# Substitutions in a minibinder against BRCA1-associated RING domain protein 1

The target was BRCA1-associated RING domain protein 1 from *Geodia barretti*, possibly a single domain of it.

Target sequence: MQCQQWCNTRPALSRLIQLLSCPLCDSLMSDPCVLNNCNHHFCRRCIEWSISEKQASCPICLLPAWAKDVKSDRQIGTVIGCVSSMDSHILQGDDMEVLFLIL

Starting binder sequence: NIIEIVKEIKEVVKEILKDAPNGGDPAINKFLLALLFIIVINLRRRRRRRKKKKEDEEEEKILDEIIELYEKATKIIEEAAKK

This is the structural model for those sequences.
């Protein structure tokens, strides 16, 4: 059974989610942070781990980056929260129980 | 880039209004208004910072479009609440 109500919204929402996703973990950013020098965004855990355990640089543009350059972006965080909630609500309208063969 | 994110949010709002023209889902309505409100506040804040620089005509168009979408969404939600 396919849900028709959100057919136009779902692709647009997917593109927005991709823009708001962390390039290190490929999921919506958790505790989103920005690097001051290049303005690229990541999850706090992901970028702090990358800087401390891998390289002190931006994973995207390779400019030097240190822990002190990582700043929280609370407004993007609020946007992500709203987007995540809409995505979950629209997904509820889809019947994911197609996988009832499962299991 | 914040402008790309705002453009995609605008597109999502347009598609929501296309898929639910009668504004019948209270949960989606809440998130829609919250998103639009956040964007308006951010773009007005950026406009105040850039006024001396006279940049970005594109940002002014986007702000106007978002305000229009907010007014349209509010109207639809008010009409749905009367039912």
């Amino acid at each position: 059974m396919q849900c028709q109500q959100w057919c136009n919204t779902r692709p647009a929402l997917s593109r927005l989610i991709q823009l708001l996703s962390c390039p290190l973990c490929d999921s919506l950013m958790s505790d989103p942070c920005v690097l001051n020098n290049c303005n690229h965004h990541f999850c706090r855990r992901c970028i702090e781990w990358s800087i401390s355990e891998k390289q002190a640089s931006c994973p995207i543009c390779l400019l030097p980056a240190w822990a002190k350059d990582v700043k929280s972006d609370r407004q993007i965080g609020t946007v992500i929260g709203c987007v995540s909630s809409m995505d979950s609500h629209i997904l509820q309208g889809d019947d994911m129980e197609v996988l009832f063969l499962i299991l | 880039n914040i402008i790309e994110i705002v453009k995609e949010i605008k597109e999502v709002v347009k598609e929501i209004l296309k898929d639910a023209p009668n504004g019948g889902d209270p949960a989606i309505n809440k998130f829609l208004l919250a998103l639009l409100f956040i964007i308006v506040i951010n773009l007005r804040r950026r406009r105040r910072r850039r006024k001396k620089k006279k940049e970005d005509e594109e940002e002014e168009k986007i702000l106007d479009e978002i305000i229009e979408l907010y007014e349209k969404a509010t109207k639809i939600i008010e009409e749905a609440a009367k039912k």

All structures and effects reported here were predicted, and none came from experimental measurement.

## 1. E11R/E15R/D19S

In the binder's first helix, Glu11 grazed target Ala12, Glu15 contacted target Asn8 and Thr9, and Asp19 hydrogen-bonded to those last two. The predicted effect was strongly negative. No reliable pose emerged, but serine was plausibly too short to preserve the aspartate's bonds.

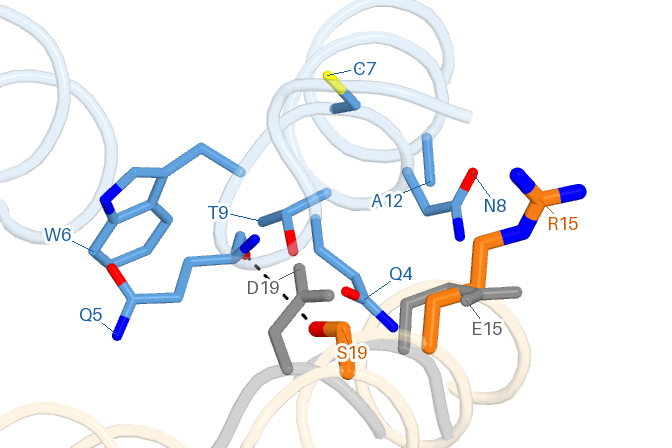
D19S and E15R near target Asn8 and Thr9, with old side chains gray, new ones orange and target residues blue. The close-ups each come from a single predicted structure, whose polar contacts are dashed; a bond that most other predictions lack is treated as absent in the text.

## 2. I5V/E8K/E11Y

Binder Ile5 touched target Leu20, Glu8 formed a salt bridge with target Arg15, and Glu11 grazed target Ala12. The mutant roughly matched the parent in silico and was not kept. Lys8 lost the bridge but still lay against target Leu16 and Leu19. Either the bridge mattered little or added packing by Val5 and Tyr11 compensated.

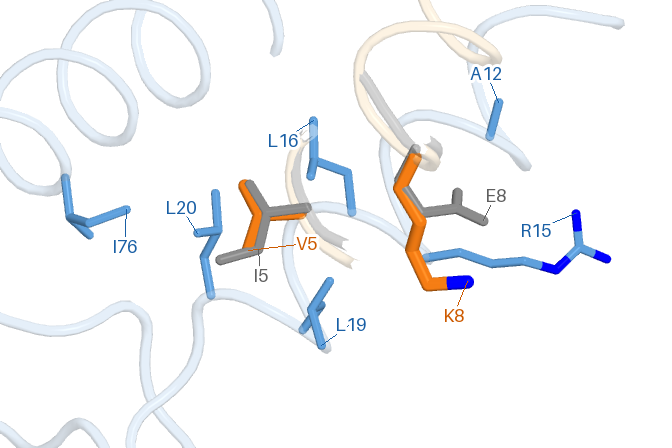
E8K and I5V near target Arg15, Leu19 and Leu20.

## 3. A20D/L35F

Ala20, in the binder's loop, touched target Trp6, while Leu35, in its second helix, met target Val79 and Cys82. The predicted effect was neutral, and the parent stayed. Phe35 additionally reached target Leu16, Val83 and Met86, without evident net benefit.

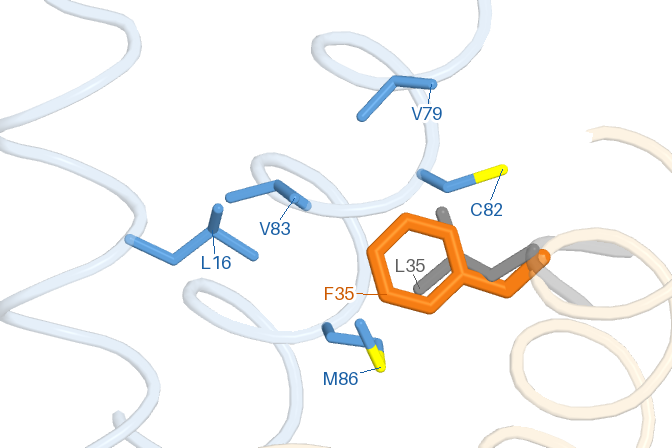
L35F among target Val79, Cys82, Val83 and Met86.

## 4. E15K/K18G/D19E

All three original residues contacted target Asn8. Predicted binding hardly changed, and the parent was retained. Gly18 lost contact, but Glu19 preserved the hydrogen bonds to target Asn8 and Thr9, suggesting that a longer carboxylate side chain could serve.

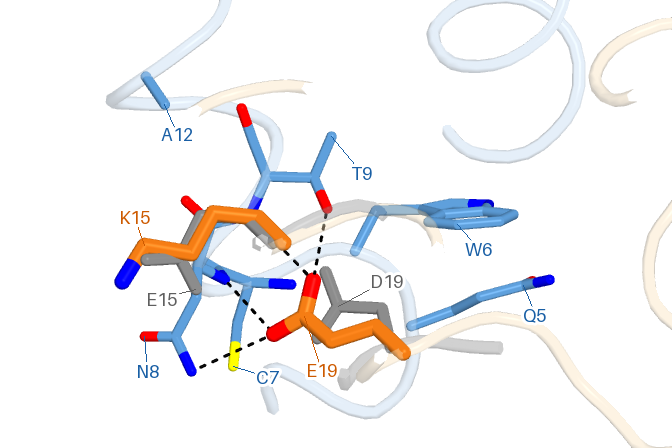
D19E and E15K beside target Trp6, Asn8 and Thr9.

## 5. I5T/I28L

Binder Ile5 touched target Leu20, and Ile28 sat among target Trp6, Met86, His89 and Ile90. The mutant underperformed severely in silico and could not be placed reliably. A polar threonine beside leucine, or altered branching at position 28, may have disturbed packing.

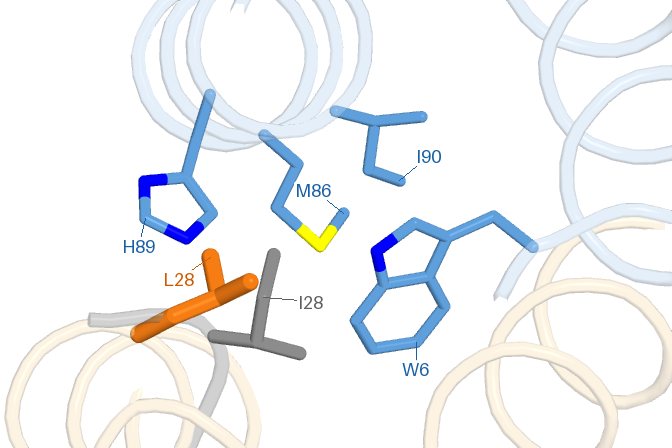
I28L laid onto the parent's pose, near target Trp6, Met86, His89 and Ile90.

## 6. E15M/N29M

Binder Glu15 lay against target Asn8 and Thr9, whereas Asn29 had no persistent contact. This mutant outperformed the parent in silico and replaced it. Contacts at both positions were unchanged and did not explain the gain.

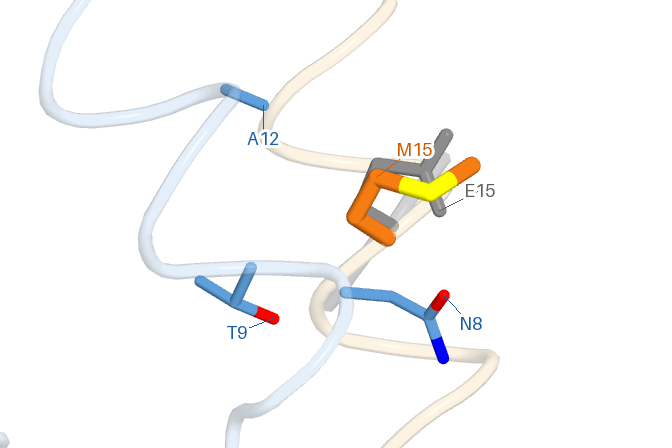
E15M beside target Asn8, Thr9 and Ala12.

## 7. V12Y/I38Q/R45L

Binder Val12 nestled against target Ala12, Leu13 and Leu16, Ile38 met target Thr78, and Arg45 grazed target Gln75. The mutant was expected to be a weaker binder. Tyr12 exchanged target Leu13 for Arg15, and binder residues 4, 5 and 8 lost contacts, suggesting that the ring crowded the first helix.

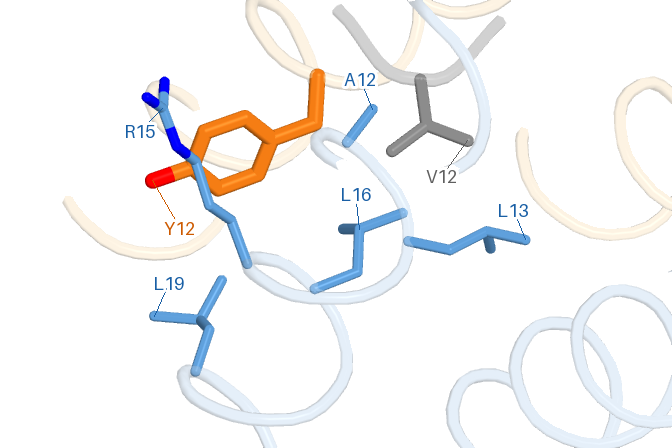
V12Y among target Ala12, Leu13, Arg15 and Leu16.

## 8. I5L/I28V/F31L

Binder Ile5 touched target Leu20, Ile28 the target's patch around Trp6 and His89, and Phe31 target Ser85 and Met86. Performance in silico was level with the parent, which stayed. Val28 retained only target His89, a loss perhaps offset by Leu5 reaching target Leu19 and Leu31 reaching target Cys82.

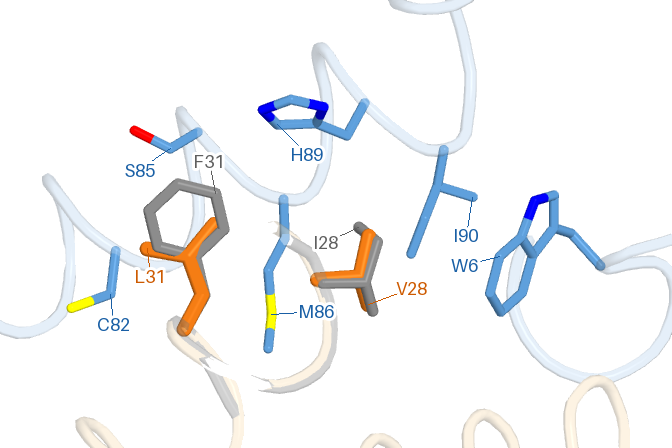
I28V and F31L near target Cys82, Met86 and His89.

## 9. M15E/I28V/L35N

Binder Met15 contacted target Asn8 and Thr9, Ile28 the target's Trp6 patch, and Leu35 target Val79, Cys82, Val83 and Met86. The predicted effect was negligible, and nothing was adopted. The binder shifted, leaving Asn35 on target Cys82 and Met86. Binder Met29 and Leu32 now met target Trp6, possibly balancing the lost packing.

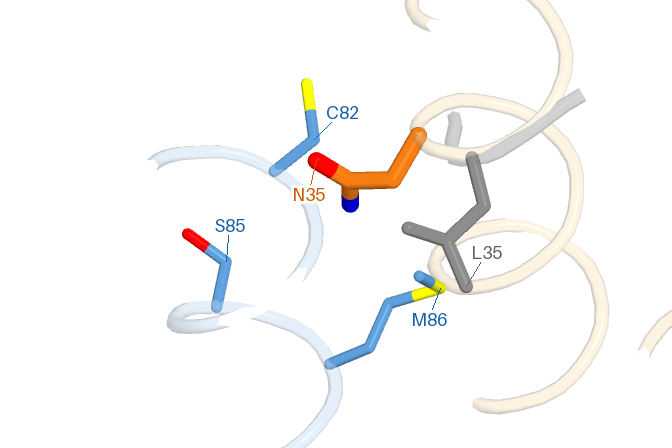
L35N near target Cys82 and Met86, with the parent laid onto the new pose.

## 10. D19T/R45T

Binder Asp19 hydrogen-bonded to the target backbone from Cys7 to Thr9, while Arg45 only brushed target Gln75. The mutant was expected to be a much weaker binder and lacked a dependable pose. Loss of the carboxylate, a good acceptor for backbone amides, was the likelier cause.

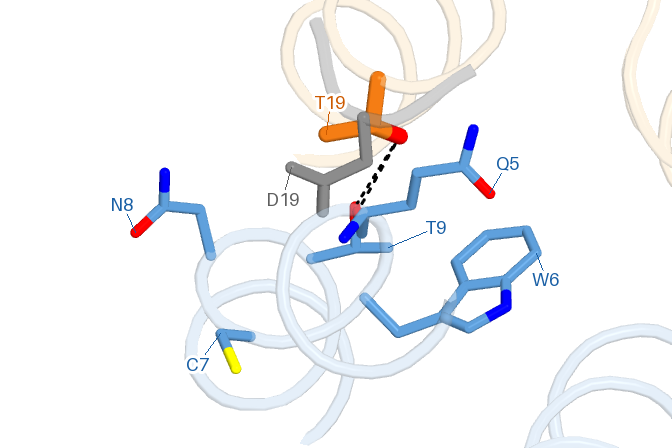
D19T beside target Cys7, Asn8 and Thr9.

## 11. I2A/I9A/I16V

Binder Ile2 grazed target Ile76, Ile9 met target Leu16, and Ile16 touched target Trp6 and Thr9. The predicted effect was negative. Ala9 scarcely reached its partner, Val16 lost target Trp6, and binder Leu35 lost packing too. Trimming these side chains together probably loosened the hydrophobic face.

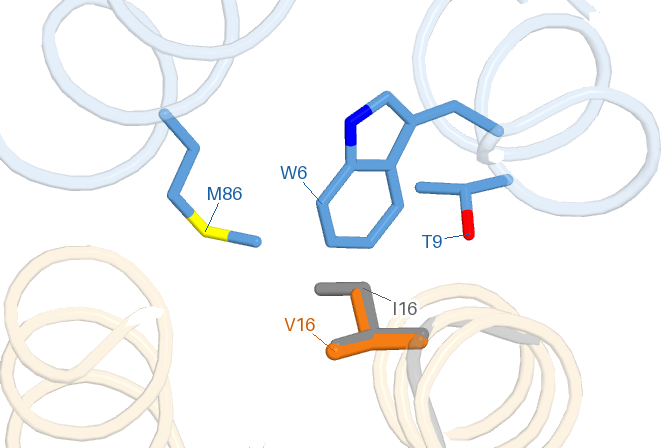
I16V near target Trp6, Thr9 and Met86.

## 12. L32F/N42L/R45Y

Binder Leu32 brushed target Met86, and Asn42 hydrogen-bonded to target Gln75, which Arg45 grazed. In silico, the mutant underperformed by a wide margin. Leu42 touched that glutamine without the bond, and neither aromatic ring held a contact. The missing bond or poorly accommodated bulk may have been responsible.

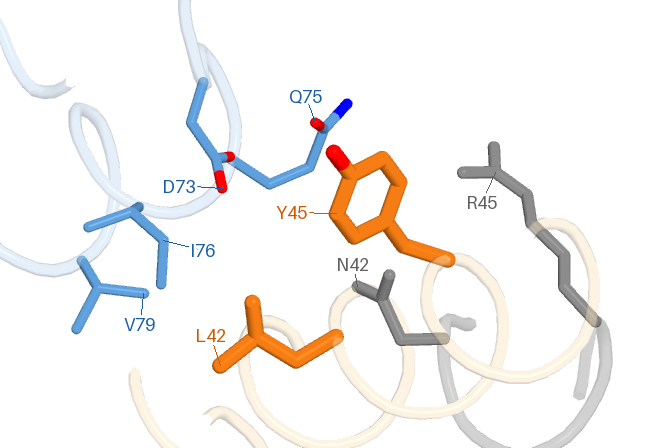
N42L and R45Y near target Gln75 and Val79.

## 13. I16G/F31T

Binder Ile16 rested on target Trp6 and Thr9, and Phe31 on target Ser85 and Met86. Weaker binding was predicted. Gly16 kept only a backbone hydrogen bond to target Thr9, while Thr31 met target Cys82 and Met86. Reduced hydrophobic surface and glycine's poor helix propensity were plausible causes.

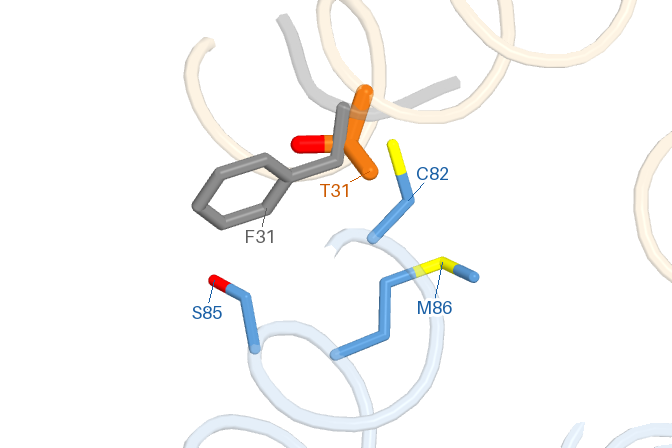
F31T beside target Cys82, Ser85 and Met86.

## 14. I16Y/D19L/A27S

Binder Ile16 and Asp19 engaged target Trp6 and Thr9, and Ala27 touched target His89. A large negative effect was predicted, with no trustworthy pose. Leucine's inability to form side-chain hydrogen bonds probably contributed, although the bulk of Tyr16 could also have mattered.

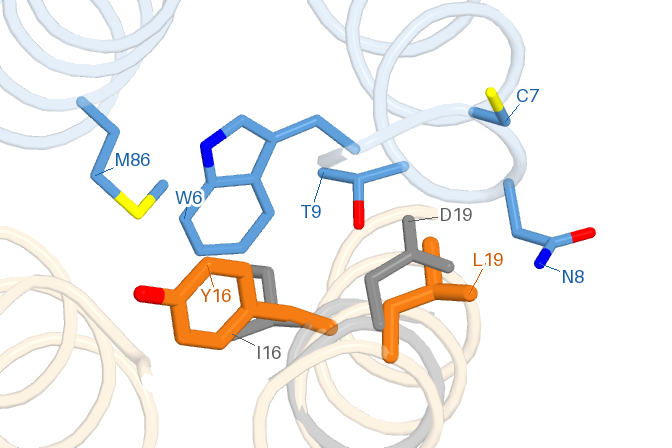
D19L and I16Y laid onto the parent's pose, near target Trp6, Asn8 and Thr9.

## 15. I16V/G24D/L35N

Binder Ile16 touched target Trp6 and Thr9, Gly24 had no lasting contact, and Leu35 lay along the target helix from Val79 to Met86. The predicted effect was positive, and the mutant became the parent. As in mutant 9, the pose shifted and Asn35 met target Cys82 and Met86. Binder Asp25 gained a hydrogen bond to target Gln5, and Phe31 reached target His89. This repositioning may have helped, but no single substitution could be credited.

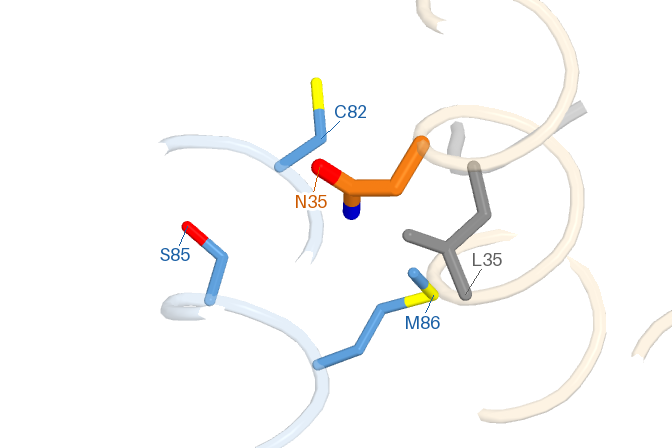
L35N beside target Cys82, Ser85 and Met86, with the previous parent laid onto the new pose.

## 16. D25K/L43R/R46K

Binder Asp25 hydrogen-bonded to target Gln5, Leu43 touched target Val79, and Arg46 formed a salt bridge with target Asp73. The mutant was expected to be a far weaker binder. The pose moved and these interactions vanished, although Arg43 bonded to target Gln75. Lys46 kept the charge but perhaps lacked arginine's reach.

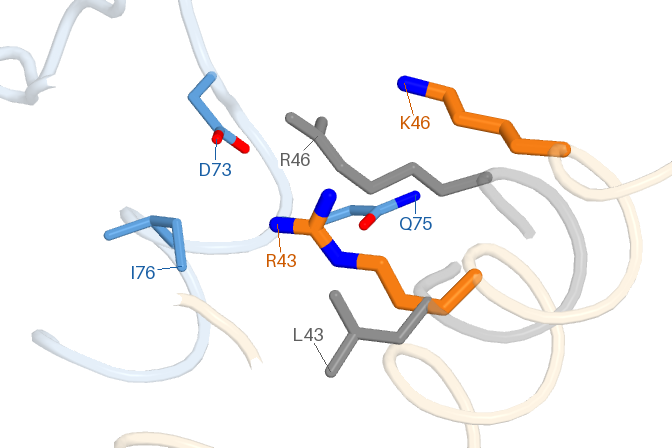
R46K and L43R near target Asp73 and Gln75, with the parent laid onto the new pose.

## 17. I2M/N42T/R49D

Binder Ile2 grazed target Ile76, Asn42 now lay on target Thr78, and Arg49 had no stable contact. The mutant outperformed the parent in silico and was adopted. Thr42 contacted target Gln75, Thr78 and Val79, and Asp49 hydrogen-bonded to that glutamine, while Met2 remained peripheral. The far end of the second helix was probably better anchored.

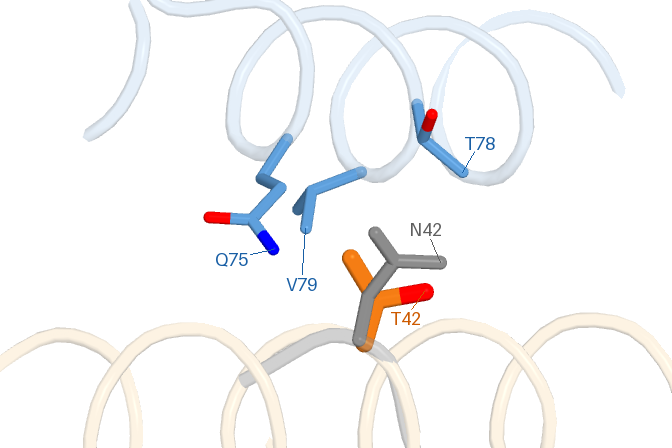
N42T among target Gln75, Thr78 and Val79.

## Final design and target preferences

Mutant 17 was the best design overall. It carried I2M/E15M/I16V/G24D/N29M/L35N/N42T/R49D, had a confidently modelled interface, and was expected to be a much stronger binder than the starting design.

Final sequence: NMIEIVKEIKEVVKMVLKDAPNGDDPAIMKFLLANLFIIVITLRRRRRDRKKKKEDEEEEKILDEIIELYEKATKIIEEAAKK

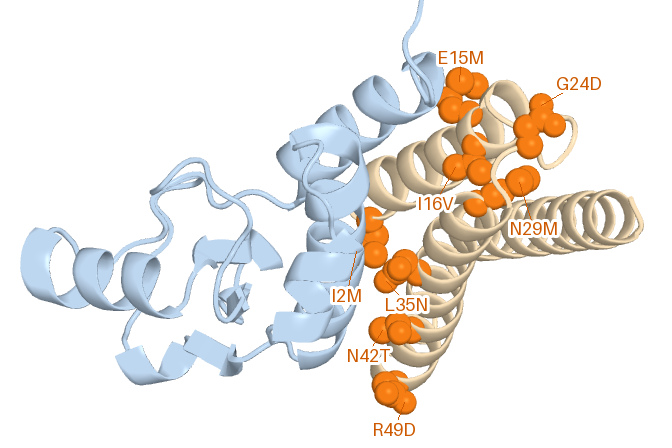
The final complex, with the target pale blue, the binder pale orange and side chains that differ from the start as orange spheres.

The predictions most consistently favored a carboxylate at binder position 19, facing target Cys7 to Thr9. Glutamate was tolerated, whereas every mutant with serine, threonine or leucine there fared far worse, though each carried other substitutions. Along the first helix, they favored aliphatic residues at positions 5, 9 and 16 and a compact valine at 12.

On the second helix, the favored arrangement placed hydrophobic residues at 28, 29, 31 and 32 around target Trp6 and Met86, while position 35 accepted asparagine. Farther along, binder Thr42 and Leu43 covered target Val79, Arg46 paired with target Asp73, and Asp49 bonded to target Gln75. Judging from combined substitutions, the predictions disfavored aromatic bulk at 12, 16 or 32, very small residues at 9 or 16, polar residues at 5 or 31, and positive charge at 25 or 43.